The target, a Sigma-70 region 3 domain-containing protein (possibly just one domain): MHDDFYQMYLEEMKAITPCTQEENTQLLNDAAAGNEGAKKRLIEGNLEAALTCAKAYDGKGVLLTDLVAEANMALTMAVTEFLTNPGDGDFEGFLTARMKEALDLAVEEEESAEQTGEELAARVNVLQTVSQALARELGREATVEELADKMKMTVDEVKDIMKMAMDAMSMNAENADLEELAEVEGIEITEAAEDEEE

The starting minibinder, 86 residues long: SFRELKERLKEFVREVIPGDELRDFAIELVEEAEDRRELVFLFIFIRGFRRRFRKLRRNREGDERFRKRALRKARENLEIFRRFFR

Co-folded model of the target and the binder:
């Protein structure tokens, strides 16, 4: 469903003529004079450069659609910054530097998130195992306090693991992962009710 | 239809943006969109927040100051979007 929007975005980009360096120079002058249409054209006219930049980062663990979003955000911020502080006057170089910086960071963040996700999965597996064992011992679902005591953790630490697992399932997980977590017999259901929703 | 696209993007906004104030502002931008181009550009912009808020959810510290800063920056980015596309 949401990928339909990305395909429509690519179609809209085909209709937009990229700005030349000369056009960018004129548009910067017009935007500095208060012409809001020039600001819009500066963004639109450089979206192809942002797409090209994003494509160079494809295959490094971040989805292309996410890379395009990062590049577009960097582009819009960079145009705003350049209009306020043009520095040495190299607009196209400034845009490229800002977009590459954002794309580098996105790849670094994704690598770090994968490591954190692996650590979380291990903690969730332990939590599921302990919950199952306690339920058999008690003949009912264990409370978060009982789980925390059994795992030698604070209640807040157990709640954090549950919340992080729920958030990860919401973002990346398909319904199967959420159903699997729910089948661990109520841990998720109890903590989901306490999730303040973000 | 254009109206259907607006409703789908509003649904996406509700999935992605965790704070009530920022969410309402993003929905206002969707309602203000006048054509398909503006709407799909807004989608790409809002999609960029998805990864950033995913990082917040994975952060074990859960620092409220960090959360407030992230929401403020997202608001600033949406303000920039509005100025450039309006």

The site is mostly helical. The target offers nonpolar surface around Phe5, Tyr9, Ile43 and Met73, alongside acidic residues such as Glu12, Asp66, Glu70 and Glu110. The binder meets it with helices 1, 3 and 4.

All structures and binding effects here are computed, not measured. Each variant mutates the parent, the best binder so far, which stays unless a replacement is named.

## Four basic residues

What do R8E, R37Q, R58K and R83K do, when the first two arginines pair with the target's Asp4 and Glu12, the third touches its Ala113 and the fourth grazes its Glu36?

Predicted affinity falls. Both salt bridges disappear and the binder shifts. Losing positive charge beside acidic residues is a plausible cause, though no mutation is isolated.

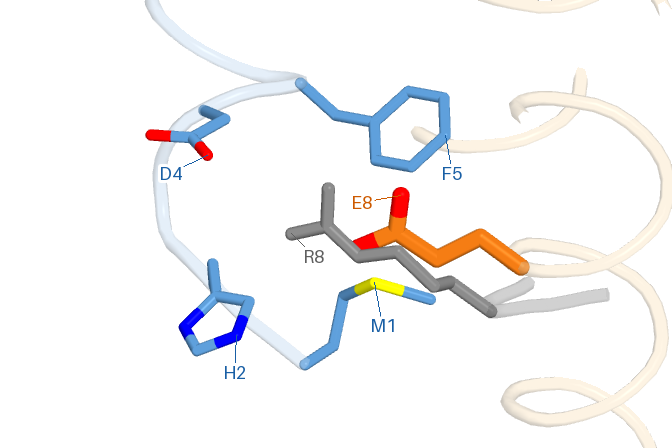
R8E near the target's Met1, Asp4 and Phe5, with the old side chain gray, the new orange and target residues blue. In every panel, a dashed line is a polar contact in that particular model; the discussion ignores those that don't recur across predictions.

## Position 5

The binder's Leu5 rests on the target's Phe5 and Met8. How does L5S fare?

It underperforms in silico. Serine reaches only Phe5, and is probably too small and polar for this greasy patch.

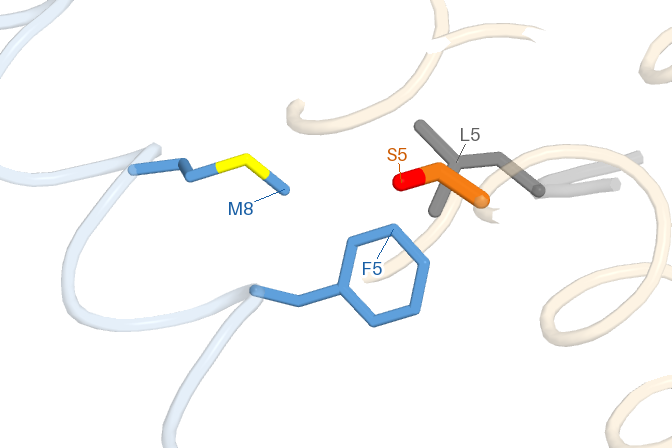
L5S beside the target's Phe5 and Met8.

## Positions 5, 17, 52 and 57

What about L5I, I17A, R52Y and R57M? In the binder, Leu5 covers the target's Phe5 and Met8, Ile17 has no stable contact, Arg52 pairs with target Glu70, and Arg57 touches target Asp167, Met171 and Glu198.

The set is predicted to impair binding. Ile5 keeps both partners, but in a shifted pose Tyr52 trades the salt bridge for target Met73 and Met57 disengages. The arginine losses may be responsible.

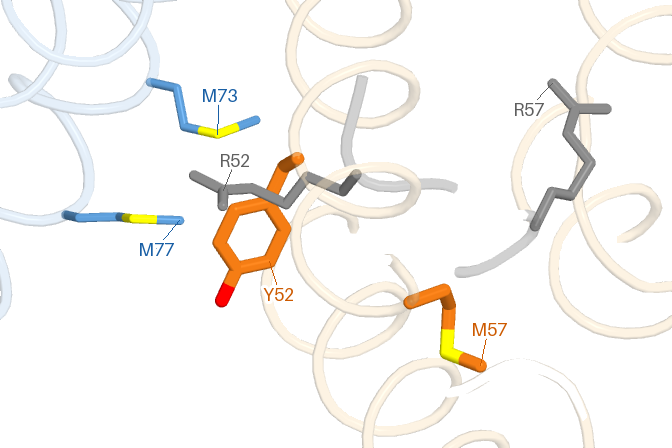
R57M and R52Y near the target's Met73 and Met77, with the old binder overlaid on the new pose.

## Position 51

The binder's Arg51 bridges to the target's Glu70, Glu109 and Glu110 and hydrogen-bonds to its Ala106 backbone. What does R51H do?

Predicted affinity drops. Histidine only brushes the area and the binder moves, suggesting that this acidic cluster needs arginine's reach and charge.

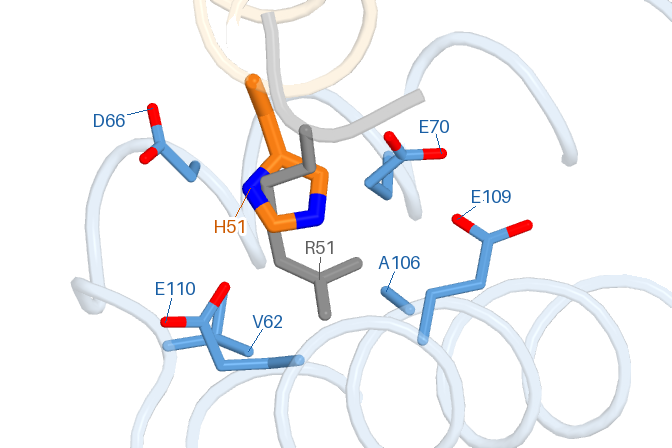
R51H among the target's Glu70, Ala106, Glu109 and Glu110.

## Positions 11 and 84

How do E11K and F84Y fare, given that the binder's Glu11 skims target Met1 and its Phe84 contacts target Lys39, Ile43, Thr76, Val79 and Thr80?

The pair underperforms in silico. Lys11 finds no partner, and Tyr84 retains only Lys39 and Ile43 as the pose changes. The added hydroxyl may fit poorly.

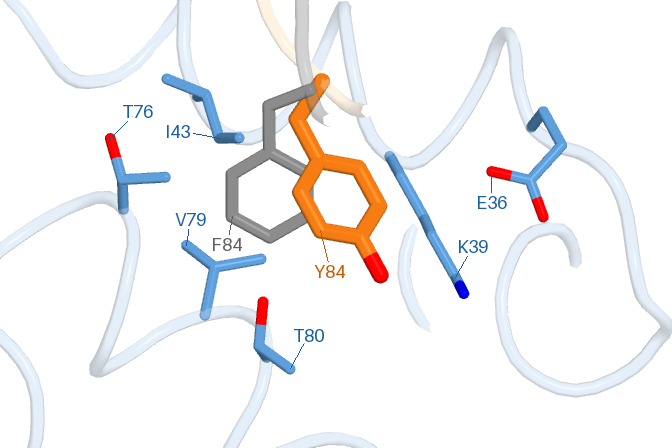
F84Y near the target's Lys39, Ile43 and Thr76.

## Positions 12 and 60

The binder's Phe12 lies against target His2, and its Arg60 against target Met164. What follows from F12T with R60W?

Predicted affinity falls sharply. Thr12 scarcely reaches the target and Trp60 makes no lasting contact, so either loss could matter.

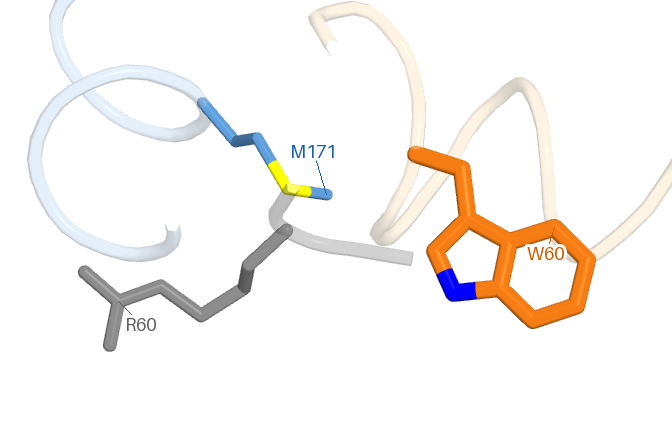
R60W near the target's Met171, with the old binder overlaid on the new pose.

## Positions 8 and 37

What if R8I and R37Y replace the arginines paired with the target's Asp4 and Glu12?

They are predicted to impair binding severely. Both residues still pack in a shifted pose, and Tyr37 hydrogen-bonds to target Glu44, but the salt bridges are gone. As with R8E and R37Q, charge appears to count.

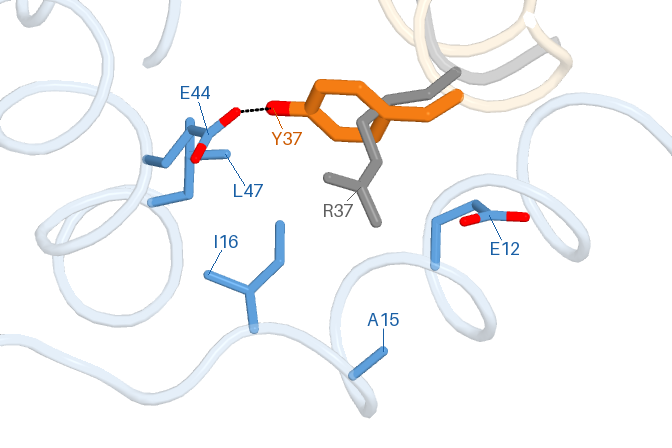
R37Y beside the target's Glu12, Ile16 and Glu44.

## Position 84

What does F84V do to the ring lying between the target's Lys39, Ile43 and Thr76?

This variant outperforms in silico and becomes the parent. Val84 touches target Lys39, Lys40 and Ile43, while the binder's Ile80 and Phe85 gain target Met77 and Glu44. A compact side chain may let helix 4 settle better.

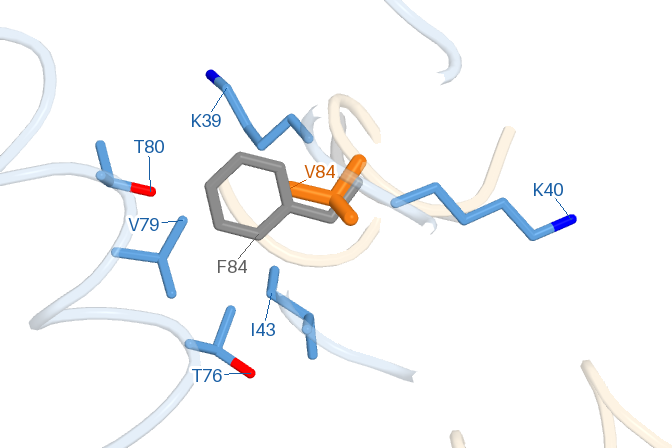
F84V among the target's Lys39, Lys40, Ile43 and Thr76.

## Positions 77 and 84

The binder's Asn77 touches target Met73 and Met77, and its Val84 touches target Lys39, Lys40 and Ile43. How do N77A and V84L compare?

Predicted affinity declines. Ala77 nearly loses contact and Leu84 gives up Lys40. This fits a preference for compactness at 84, though N77A could equally be the cause.

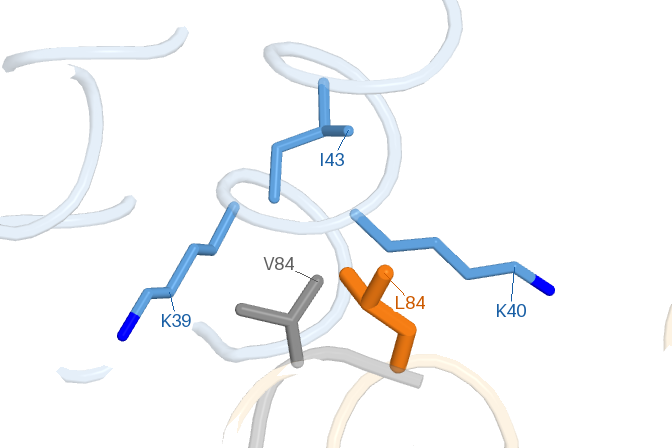
V84L beside the target's Lys39, Lys40 and Ile43.

## Position 53

The binder's Phe53 has no stable target contact. What happens with F53H?

The variant underperforms badly in silico. Histidine makes no steady contact either, and two packing contacts lapse elsewhere. The interface hardly explains so large an effect; Phe53 may support the binder's fold.

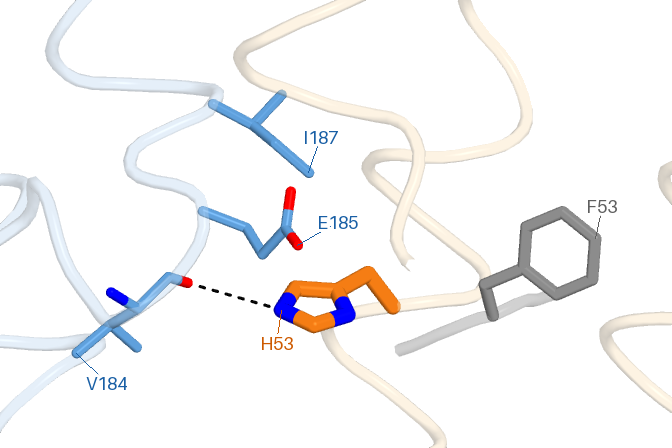
F53H with the target's Val184, Glu185 and Ile187.

## Positions 41 and 52

What do F41I and R52H do, when the binder's Phe41 touches target Tyr9, Ile16, Glu44 and Leu47, and its Arg52 meets target Glu70 and Met73?

Predicted affinity holds about level, so the parent stays. Ile41 keeps Tyr9 and Leu47, and His52 loses the salt bridge. A new bridge from the binder's Arg37 to target Glu44 may compensate.

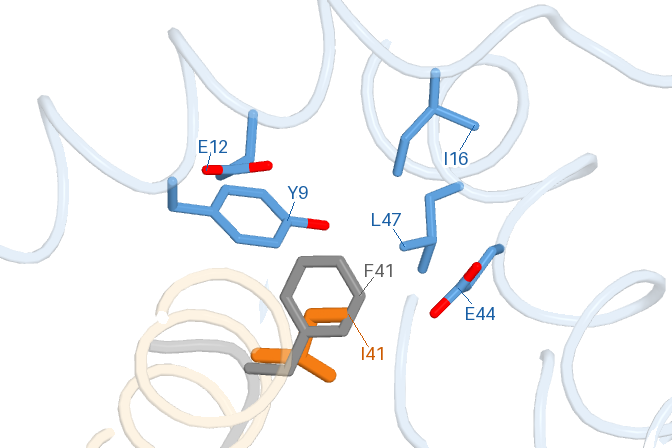
F41I near the target's Tyr9, Ile16, Glu44 and Leu47.

## Positions 43 and 44

The binder's Phe43 sits on target Phe5, and its Ile44 on target Tyr9, Val68, Ala69 and Asn72. What comes of F43Y with I44L?

Together they are predicted to improve binding, and both carry forward. Tyr43 keeps Phe5 and hydrogen-bonds to target Asp3, while Leu44 retains Tyr9 and Ala69. The hydroxyl may help, but its share is unknown.

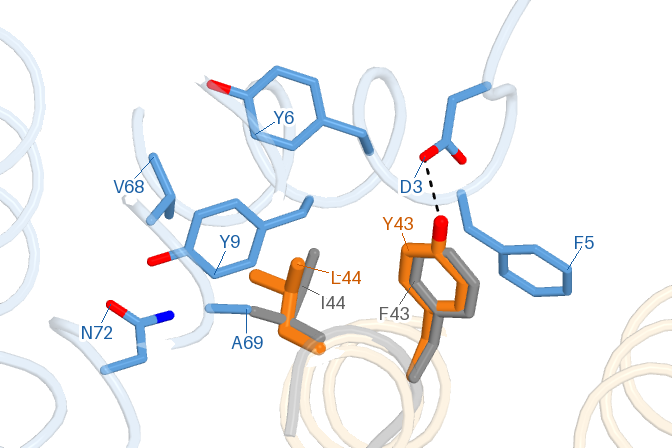
I44L and F43Y near the target's Asp3, Phe5, Tyr9 and Ala69.

## Positions 9, 15, 45 and 68

How do L9F, E15R, F45L and K68L fare? In the binder, Leu9 touches target Phe5, Phe45 spans target Met73, Thr76 and Met77, and Glu15 and Lys68 lack steady contacts.

Predicted affinity plunges. Phe9 keeps its partner, but Leu45 reaches only Met73, and the binder's Phe41 leaves target Tyr9. Thinner central packing is one possible reason.

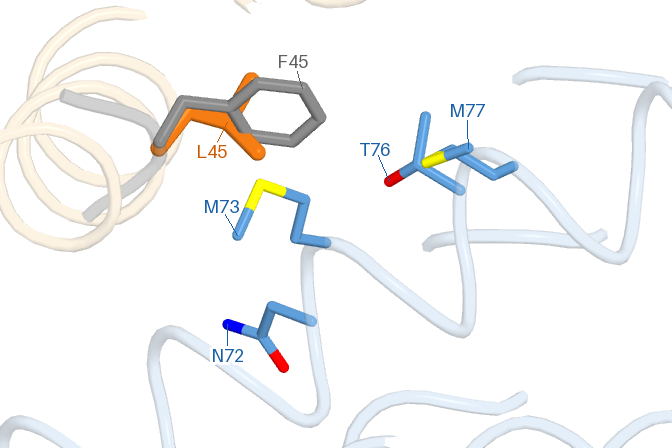
F45L beside the target's Met73, Thr76 and Met77.

## Positions 41, 48, 56 and 83

What about F41I, G48V, L56I and R83E? The binder's Phe41 contacts target Tyr9, Glu44 and Leu47, Gly48 skims target Ala69, Glu70 and Met73, and Leu56 and Arg83 have no steady partners.

Predicted affinity rises, and all four enter the parent. In a shifted pose, Ile41 keeps only Tyr9, Val48 packs against the three residues glycine skimmed, and Glu83 pairs with target Lys39. Filling a gap and matching a charge could both contribute.

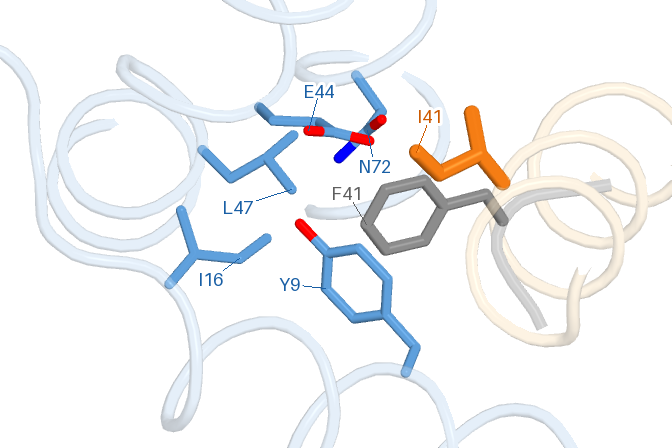
F41I near the target's Tyr9, Glu44 and Leu47.

## Position 52

The binder's Arg52 pairs with target Glu70. What does R52A do?

It is predicted to impair binding. Alanine makes no contact and the binder moves. The bridge probably helps, although its loss was tolerated when R52H came with F41I.

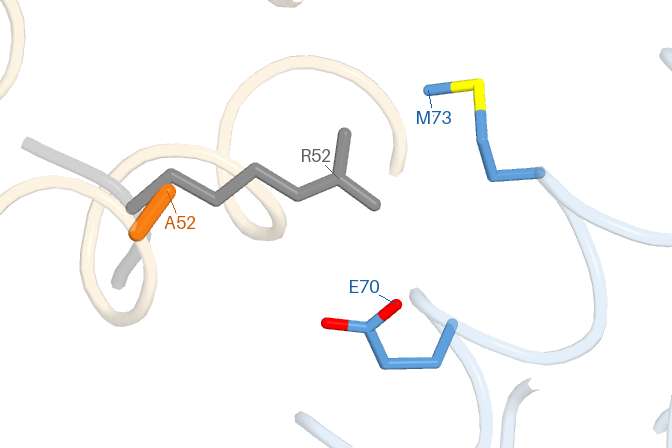
R52A near the target's Glu70 and Met73.

## Positions 41, 45, 54 and 60

What follows from I41T, F45L, R54K and R60L? The binder's Ile41 touches target Tyr9, Phe45 covers target Met73, Thr76 and Met77, and the arginines pair with target Glu110 and Asp160.

The combination underperforms in silico. The pose shifts, Thr41 disengages, Leu45 again holds only Met73, and both bridges vanish. Any of these losses could contribute.

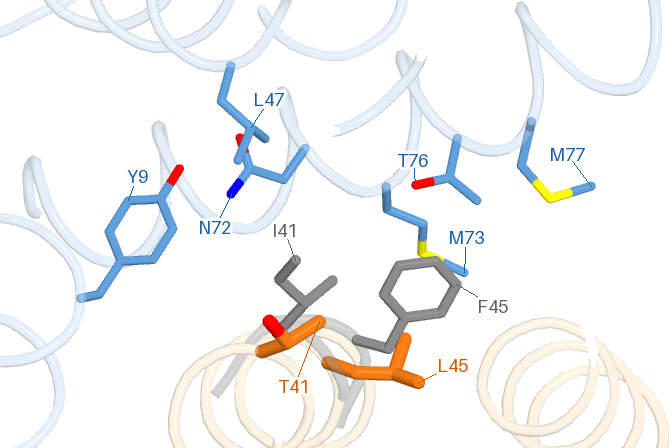
F45L and I41T near the target's Tyr9, Met73, Thr76 and Met77.

## Positions 12, 43, 47 and 54

How do F12L, Y43F, R47D and R54L fare? The binder's Phe12 touches target Met1, Tyr43 now hydrogen-bonds to the target's His2 backbone, and the arginines pair with target Asp66 and Glu110.

Predicted affinity falls steeply. Leu12 barely makes contact, and the backbone bond and both bridges are lost. Asp47 hydrogen-bonds to His2 but sits near Asp66, where repulsion is likely.

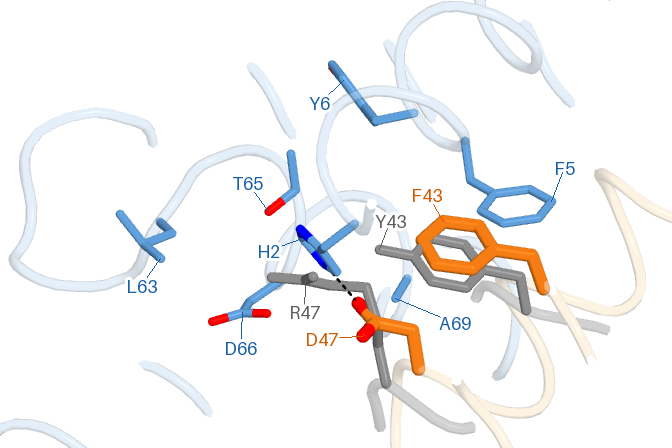
R47D and Y43F near the target's His2, Phe5 and Asp66.

## What this target wants

The best design carries F41I, F43Y, I44L, G48V, L56I, R83E and F84V, and far outperforms the start in silico, with a confidently modelled interface: SFRELKERLKEFVREVIPGDELRDFAIELVEEAEDRRELVILYLFIRVFRRRFRKIRRNREGDERFRKRALRKARENLEIFREVFR

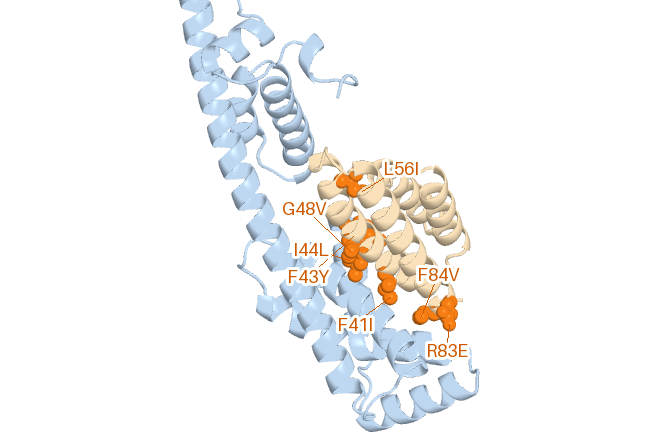
The final complex, with the target pale blue, the binder pale orange and the mutated side chains as orange spheres.

The predictions favor a nonpolar center: the binder's Leu5 and Tyr43 on target Phe5, Ile41 and Leu44 on target Tyr9, and Phe45 and Val48 on target Met73. They also favor compact valine at binder position 84, with Glu83 facing target Lys39.

Around this center, they favor arginines at binder positions 8, 37, 47, 51, 52 and 54, facing the target's Asp4, Glu12, Asp66, Glu70 and Glu110. Single mutations support Leu5, Arg51, Arg52, Phe53 and Val84; the other preferences rest on combinations.

The predictions argue against stripping those positive charges, placing an acid beside target Asp66, shrinking the binder's Phe12 or Phe45, or treating its Phe53 as expendable because it lacks steady target contact.